# Editing a minibinder against a bacterial histidine kinase/HSP90-like ATPase domain-containing protein

Target sequence: MEYAVIQKAFDWVVRASGEGFLQESEYCQTRDVFLGRLDHLRLAWERVPMKDAPLLIAVLGEIGNNAYDHNLGNWRDVPGAYFAIDQDKRLFVIADRGQGIKQTIARVKPDIQNDENALRAAFTETISGRSPEQRGNGLKFVKAAIEQNQWRLECYSGTAVIRFEGGETFLQAHQQAMQGTVTAIHL

Starting binder: MDEELRELQRRFYRFFDNLIDELLRYFEEAPPPERSEVLNAYARLYSIFYSILLALRRRYRRRRRRRRR

A model of the two together, with the target as the first chain:
């Protein structure tokens, strides 16, 4: 893998123990820490403006907050999220060692059979079950934002990956299974 | 106090999650330029909420430090 920040996310999520693996600068044990890191990024972009910065902040917020909203009490061993940035490559990575997308989506779509279908549902399918109390559509906002700006996203969970690039959606099997989620956004 | 801030945070994220659900239904019928304008406005609103939340968290932390001495 050519991107160190993505490779570290994979290494963290797939290893047997996640404790002590991440450096402080990339580990957001709590939502408060994550939001602080995101605010630091927002303030930096007020000084050195970046096109569509508010939209990217919102996208990163939805992805990162899903880790804390949908994984409460379901962390494998280490709570929180990995959040790392390669500014030169305009690459943003968020990962967690939670229950994964399939488990989360199964709450609103109990007939979900596999990780590929779960990723499709999370990012592309309108949840019609009239369950307004459940968070389930923030990733659809993410997809819309990625398409608007022609950014590239890849999201790994379980045995599958979904990719959005060039206005197209690619859904594929991924041989290295994981319990958790790795999401990367390339601007 | 930490509880009150967490509850406010939950309410805001839930509000934005419900709002995006409604906007996505509009997007199925809206022309692309209008869809783009609405999405960017939603993002700006989200960013403002986020800044408010963090400002409140900073004030809460300062007050707790001062109470120690």
């Amino acid at each position: 893998m050519e991107y160190a920040v993505i490779q570290k996310a994979f290494d963290w999520v797939v290893r047997a123990s996640g404790e002590g693996f991440l450096q402080e600068s990339e580990y957001c044990q709590t939502r408060d820490v994550f939001l602080g890191r995101l605010d630091h990024l927002r303030l930096a972009w007020e000084r050195v403006p970046m096109k569509d910065a508010p939209l990217l902040i919102a996208v990163l917020g939805e992805i990162g907050n899903n880790a804390y909203d949908h994984n409460l009490g379901n962390w494998r061993d280490v709570p929180g999220a990995y959040f790392a940035i390669d500014q030169d490559k305009r690459l943003f990575v968020i990962a967690d060692r939670g229950q994964g997308i399939k488990q989360t989506i199964a709450r609103v779509k109990p007939d979900i059979q596999n990780d590929e279908n779960a990723l499709r549902a999370a990012f592309t399918e309108t949840i019609s079950g009239r369950s307004p109390e459940q968070r389930g559509n923030g990733l659809k906002f993410v997809k819309a934002a990625i398409e608007q700006n022609q950014w590239r996203l890849e999201c790994y969970s379980g045995t599958a990956v979904i990719r959005f690039e060039g206005g197209e959606t690619f859904l594929q099997a991924h041989q290295q299974a994981m319990q958790g989620t790795v999401t990367a956004i390339h601007l | 106090m930490d509880e009150e801030l967490r509850e406010l945070q939950r309410r805001f994220y839930r509000f934005f999650d419900n709002l995006i659900d409604e906007l996505l239904r509009y997007f199925e019928e809206a022309p692309p330029p209008e869809r783009s304008e609405v999405l960017n406005a939603y993002a700006r609103l989200y960013s403002i909420f986020y800044s408010i939340l963090l400002a409140l968290r900073r004030r809460y932390r300062r007050r707790r430090r001062r109470r120690r001495r």

All structures and effects on binding described here are computed, not measured.

## Glutamate in place of Gln9, alanine in place of Ser36

In the binder's first helix, Gln9 rests against the target's Arg31. In its second, Ser36 hydrogen-bonds to the target's Gln148. The predicted verdict on replacing both is beneficial, and this mutant becomes the working design.

Glu9 has no stable partner, Ala36 only grazes Gln148, and the binder's Asn40 also loses its bond to Gln148. However, binder Leu23 and Leu24 now reach target Phe141, and binder Phe27 reaches target Ala144. This nonpolar packing may outweigh the lost bonds, though neither edit can be credited alone.

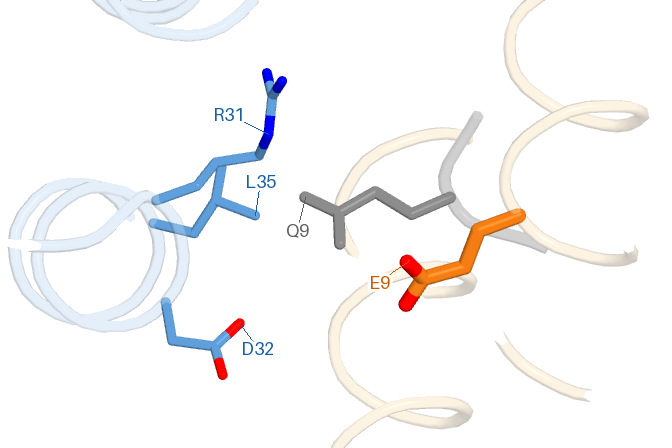
Glutamate (orange, new) in place of Gln9 (gray, old), with target Arg31, Asp32 and Leu35 (blue). Dashes in these pictures mark polar contacts in a single prediction; the text goes by what most predictions agree on, which may be fewer bonds.

## Glutamate in place of Asp17, arginine in place of Leu39, lysine in place of Leu54

Binder Asp17 skims target Arg130, Gln134 and Arg135. Leu39 lies against target Phe141, Ala144, Ala145 and Gln148, and Leu54 against target Leu35 and Asp39. Modelled binding moves sharply downward.

The mutant has no reliable placement on the target. Putting charges where two leucines cover largely nonpolar surface is a plausible cause, since burying a charge means stripping away its water.

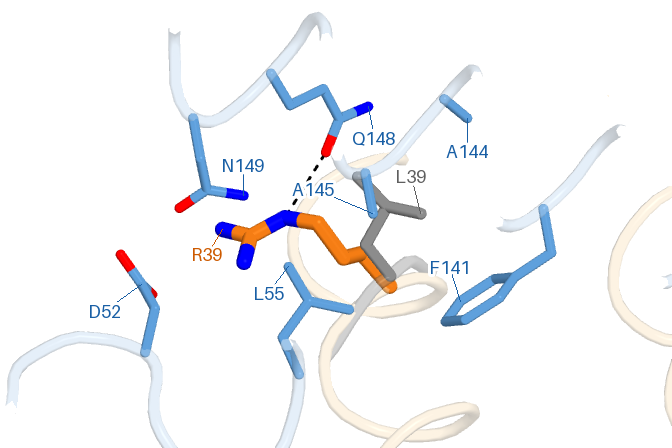
Arginine in place of Leu39, near target Leu55, Phe141, Ala144, Ala145 and Gln148.

## Glutamate in place of Asp17, valine in place of Leu39, glutamate in place of Ala43

Alongside edits at Asp17 and Leu39, this mutant changes Ala43, whose methyl group meets target Pro54 and Leu55. It likely ranks below the working design as a binder.

Its position on the target is again uncertain. Valine may fall short of leucine's partners, and glutamate seems too large and polar for the alanine site. Glu17, shared with the previous mutant, could also contribute.

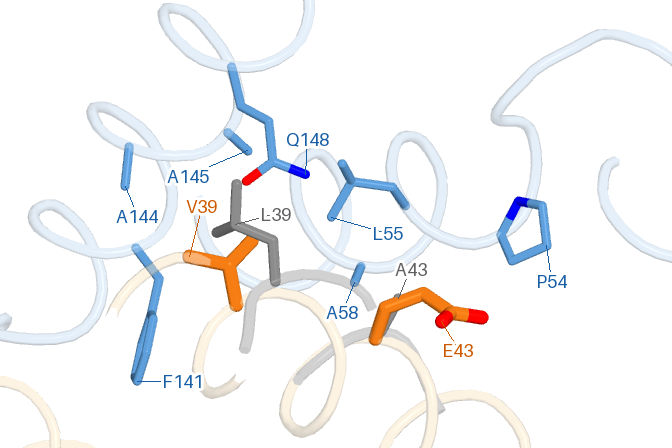
Valine in place of Leu39 and glutamate in place of Ala43, near target Pro54, Leu55, Phe141 and Ala144.

## Leucine in place of Phe12

Phe12, in the binder's first helix, makes no lasting contact with the target. With leucine there, predicted binding holds steady. Leu12 has no partner either, so the interface probably has little use for the ring. Neutral edits like this are not carried forward.

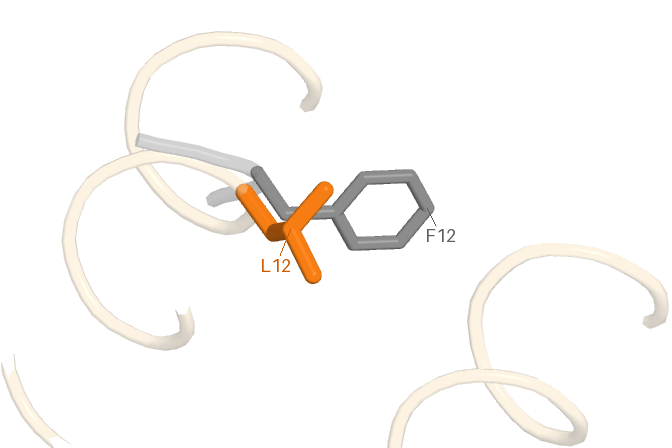
Leucine in place of Phe12, with no target residue near enough to draw.

## Leucine in place of Tyr42

Binder Tyr42 touches target Ala58, Glu62 and Phe141, and hydrogen-bonds to Glu62. The edit counts as neutral for predicted binding, so tyrosine stays.

Leu42 keeps only Phe141, which binder Tyr46 now also reaches. Binder Ile20 and Leu23 lose Phe141, and Leu24 loses target Lys140. The tyrosine's hydrogen bond appears dispensable.

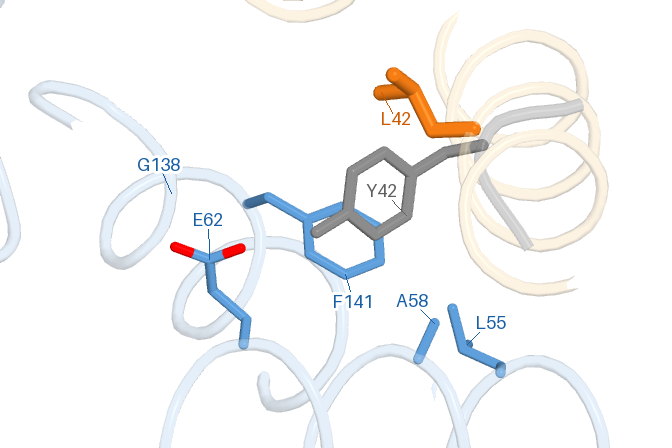
Leucine in place of Tyr42, near target Ala58, Glu62 and Phe141.

## Glycine in place of Ser51

Binder Ser51 initially hydrogen-bonds to target Arg42, but has no steady partner in the working design. The computed effect of glycine is inconsequential.

Gly51 touches nothing on the target. Small shifts elsewhere, including a new bond from binder Glu28 to target Thr126, apparently cancel. Serine is retained.

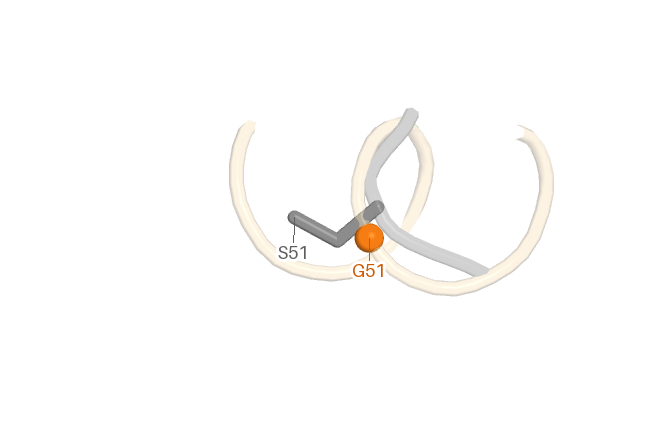
Glycine in place of Ser51, with no target residue near enough to draw.

## Lysine in place of Tyr42, serine in place of Ala43

These binder neighbours span target Ala58, Glu62 and Phe141 on one side and Pro54 and Leu55 on the other. In the model, binding moves downward.

No dependable pose emerges. Lysine might seem a partner for Glu62, but both edits bring polar groups to mostly nonpolar surface. Since leucine is tolerated at 42, losing the tyrosine is unlikely to be the whole explanation.

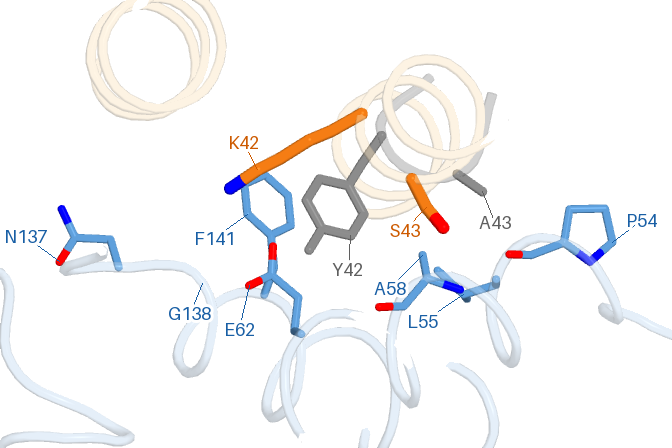
Lysine in place of Tyr42 and serine in place of Ala43, overlaid on the earlier pose near target Pro54, Leu55, Glu62 and Phe141.

## Leucine in place of Tyr50, methionine in place of Leu54, tyrosine in place of Arg61

Along the second helix, Tyr50 touches target Leu35 and Asn65, hydrogen-bonding to the latter. Leu54 meets target Leu35 and Asp39, and Arg61 forms a salt bridge with target Asp32. The mutant likely ranks above the working design as a binder, and replaces it.

Leu50 settles against target Leu35, Leu38 and Asp39, Met54 keeps its predecessor's partners, and Tyr61 has none. Binder Tyr46 gains target Ile57 while leaving Glu62. A better nonpolar fit may repay the lost polar contacts, but the three contributions cannot be separated.

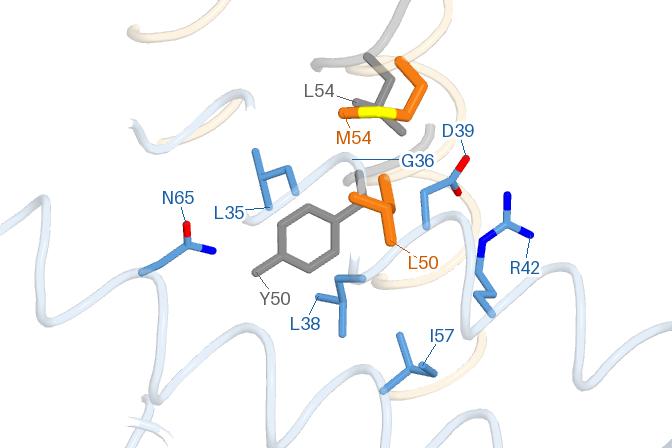
Leucine in place of Tyr50 and methionine in place of Leu54, near target Leu35, Leu38, Asp39 and Asn65.

## Tryptophan in place of Tyr13, tryptophan in place of Leu50, serine in place of Met54

Binder Tyr13 leans on target Arg31, while Leu50 and Met54 together cover target Leu35, Leu38 and Asp39. With these edits, predicted binding weakens greatly.

Trp13 turns to target Arg135, Trp50 keeps only Leu35, and Ser54 loses touch with the target. Binder Tyr46 also trades target Ile57 for Glu62. Tryptophan may be too bulky, and serine too short, to cover the Leu35 patch.

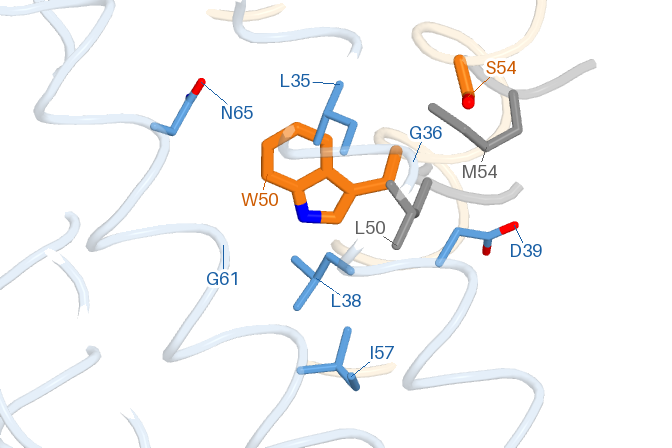
Tryptophan in place of Leu50 and serine in place of Met54, near target Leu35, Leu38 and Asp39.

## Glycine in place of Phe16, tyrosine in place of Leu24, arginine in place of Leu50

Binder Phe16 brushes target Glu62, Leu24 sits against target Asn137, Lys140 and Phe141, and Leu50 occupies the Leu35 patch. This combination is a predicted loser by a wide margin.

Gly16 makes no contact, while Tyr24 keeps all three partners. Arg50 gains a salt bridge to target Asp39, but gives up the leucine's packing and approaches the positive charge of target Arg42. That exchange is probably unfavorable, and glycine may also loosen the first helix.

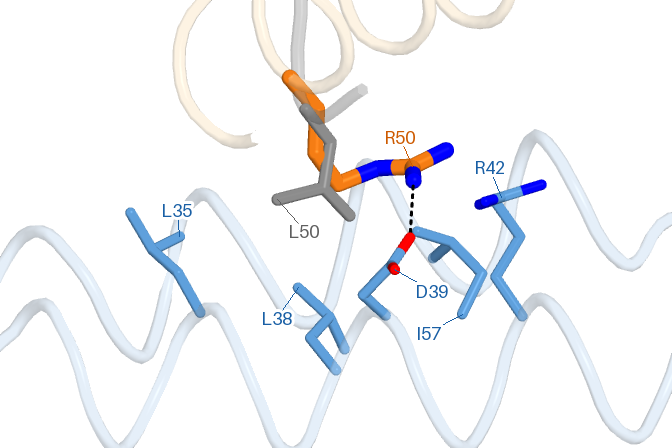
Arginine in place of Leu50, near target Leu35, Leu38, Asp39 and Arg42.

## Methionine in place of Leu50

Here Leu50, with its contacts to target Leu35, Leu38 and Asp39, changes alone. The modelled difference is inconsequential, and leucine stays. Met50 loses Leu35 but holds the other two, suggesting that another nonpolar chain of similar size serves equally well.

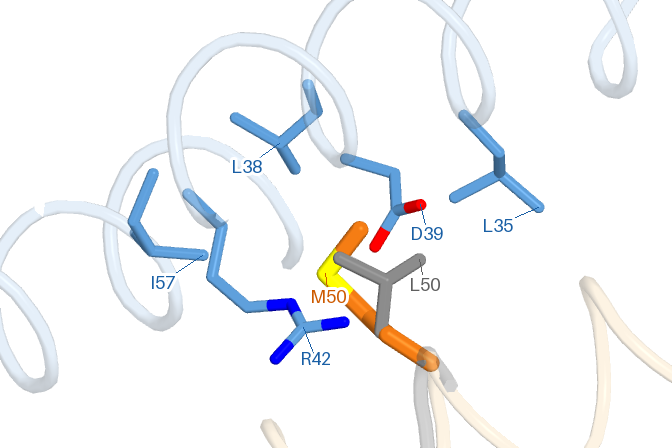
Methionine in place of Leu50, near target Leu35, Leu38 and Asp39.

## Arginine in place of Leu23

Binder Leu23 is one of several residues around target Phe141. According to the model, binding moves neither up nor down, so the edit is dropped.

Arg23 finds no steady partner. Binder Leu24 also leaves Phe141, while Ala36 gains target Gln148 and Arg57 bonds to the backbone of target Asp32. Position 23 is probably peripheral enough for a charge to stay in water.

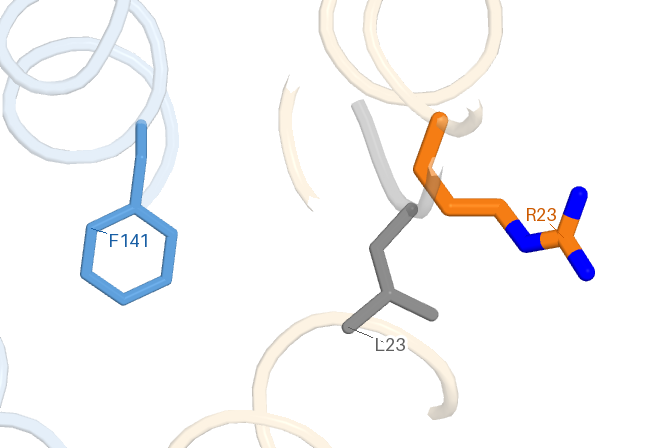
Arginine in place of Leu23, beside target Phe141.

## Valine in place of Ile20, glutamate in place of Phe27, histidine in place of Tyr46

Binder Ile20 contacts target Phe141, and Phe27 contacts target Ala144. Tyr46 spans target Leu38, Ile57, Ala58 and Gly61 and hydrogen-bonds to Asn65. The mutant is expected to rank below the working design as a binder.

Val20 and Glu27 make only glancing contacts, and His46 retains just Ile57 and Ala58. Thinner packing at all three sites may explain the decline, despite a salt bridge gained between binder Arg14 and target Glu133.

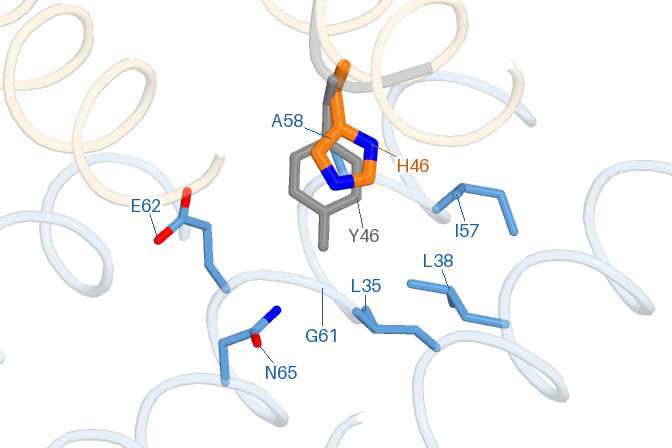
Histidine in place of Tyr46, near target Leu38, Ile57, Ala58, Gly61 and Asn65.

## Valine in place of Ser47

Ser47, in the second helix, only just reaches target Arg42. With valine, predicted binding improves, and the mutant becomes the working design.

Val47 nestles against target Arg42, Pro54 and Ile57. Contacts shift elsewhere, including binder Tyr42 leaving target Ala58, but this lone edit can take the credit. Valine's two methyl groups probably fill a nonpolar recess that serine leaves open.

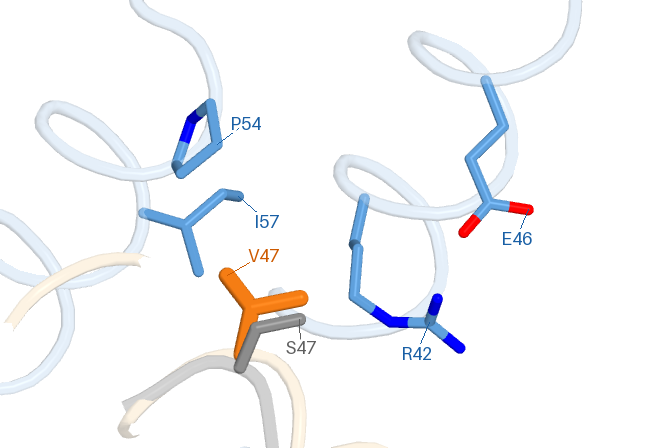
Valine in place of Ser47, near target Arg42, Pro54 and Ile57.

## Leucine in place of Tyr42, revisited

Binder Tyr42 still hydrogen-bonds to target Glu62, but now packs only against Phe141. In this setting leucine is a predicted winner, and it joins the working design.

Leu42 keeps Phe141, while binder Phe16 gains target Glu62 and Tyr46 gains target Leu38. The same edit was neutral earlier, when tyrosine had more packing to surrender and neighbouring contacts were lost. Its value seems to depend on how the intervening edits seat the helices.

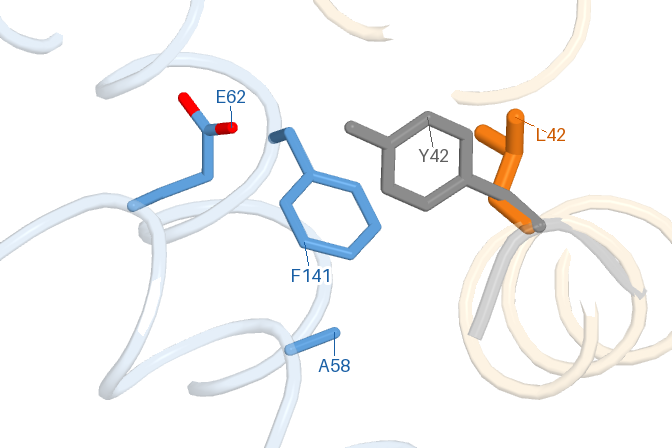
Leucine in place of Tyr42, with target Ala58, Glu62 and Phe141.

## Phenylalanine in place of Tyr13, glutamate in place of Tyr46, isoleucine in place of Val47

Binder Tyr13 now rests on target Leu35 and Asn65. Tyr46 covers target Leu38, Ile57, Ala58 and Gly61, and Val47 meets target Arg42, Pro54 and Ile57. The predicted verdict is strongly detrimental.

Phe13 shifts to target Arg31, and Ile47 loses Pro54. Glu46 keeps only Ala58 of the ring's partners and presses against target Glu62. Lost packing and repulsion between these acids make Glu46 the leading suspect, though it is not tested alone.

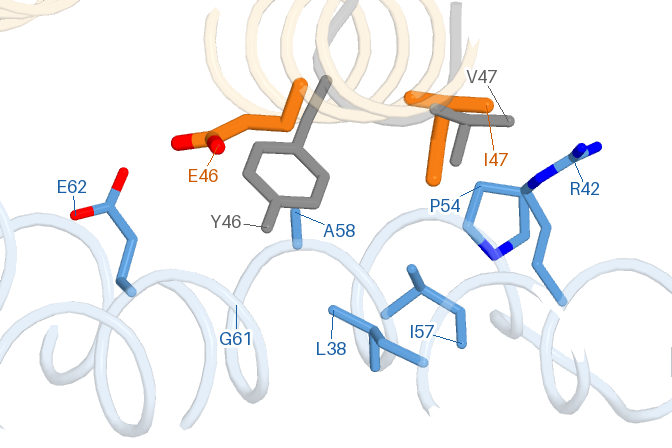
Glutamate in place of Tyr46 and isoleucine in place of Val47, near target Arg42, Pro54, Ile57, Ala58 and Glu62.

## Leucine in place of Phe16, glutamate in place of Asp21, isoleucine in place of Pro32

Binder Phe16 lies against target Glu62. Asp21 forms a salt bridge with target Arg135 and a hydrogen bond with Asn137, while Pro32 has no steady target contact. Computed binding moves downward.

Neither Leu16 nor Ile32 engages the target, and the longer Glu21 switches to target Ser128 and Arg130. These new partners may not compensate for the old ones. Removing proline from the start of the second helix could also affect the binder's fold.

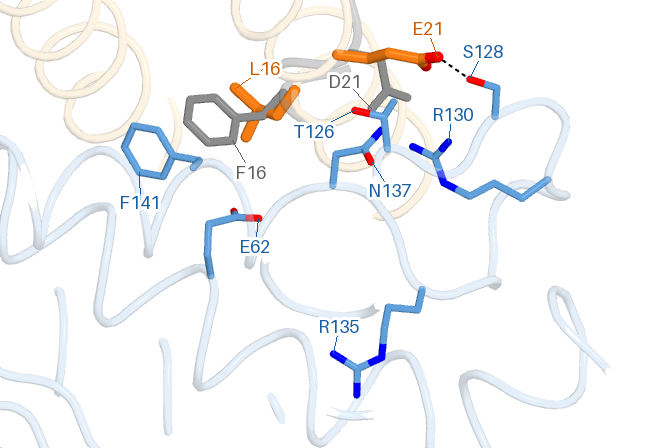
Glutamate in place of Asp21 and leucine in place of Phe16, near target Glu62, Ser128, Arg130, Arg135 and Asn137.

## The resulting design

The best design overall carries Glu9, Ala36, Leu42, Val47, Leu50, Met54 and Tyr61. It is predicted to bind far better than the starting binder, with a confidently modelled interface.

Final sequence: MDEELRELERRFYRFFDNLIDELLRYFEEAPPPERAEVLNALARLYVIFLSILMALRRRYYRRRRRRRR

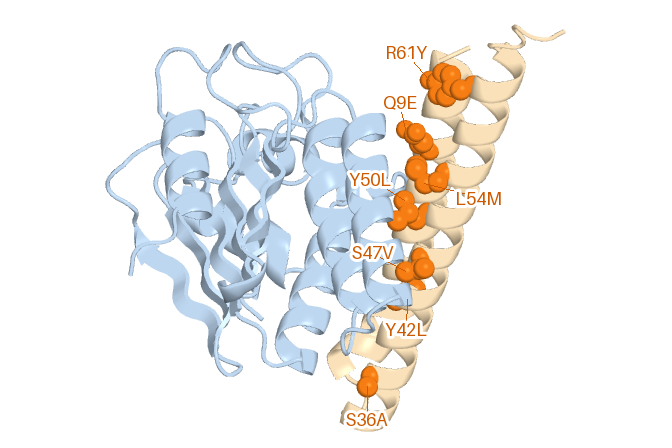
The final complex, with the target pale blue, the binder pale orange and side chains that differ from the start as orange spheres.

## What this target wants from a binder

The predictions favor a continuous nonpolar face on the binder's second helix. Leu39 and Leu42 cover target Phe141, small Ala43 fits against target Pro54 and Leu55, and the Tyr46 ring lies over target Ile57, Ala58 and Gly61. Val47 fills the recess by target Pro54, while medium-sized nonpolar chains at 50 and 54 cover the target's Leu35 and Leu38 patch. Single edits support valine at 47, leucine at 42 in the later setting, and either leucine or methionine at 50. The other preferences are inferred from contacts and combined edits.

On the first helix, the models favor keeping Tyr13, Phe16, Ile20, Leu24 and Phe27 for packing. Binder Asp21 pairs with target Arg135 and Asn137, and binder Arg14 with target Glu133. Binder positions 12, 23 and 51 tolerate the substitutions tried.

The predictions discourage combinations that put charges at binder positions 39, 42, 43, 46, 50 or 54, especially an acid near target Glu62, as well as those with tryptophan at 50 and serine at 54. Well-fitted nonpolar packing appears to matter more here than an extra hydrogen bond or salt bridge.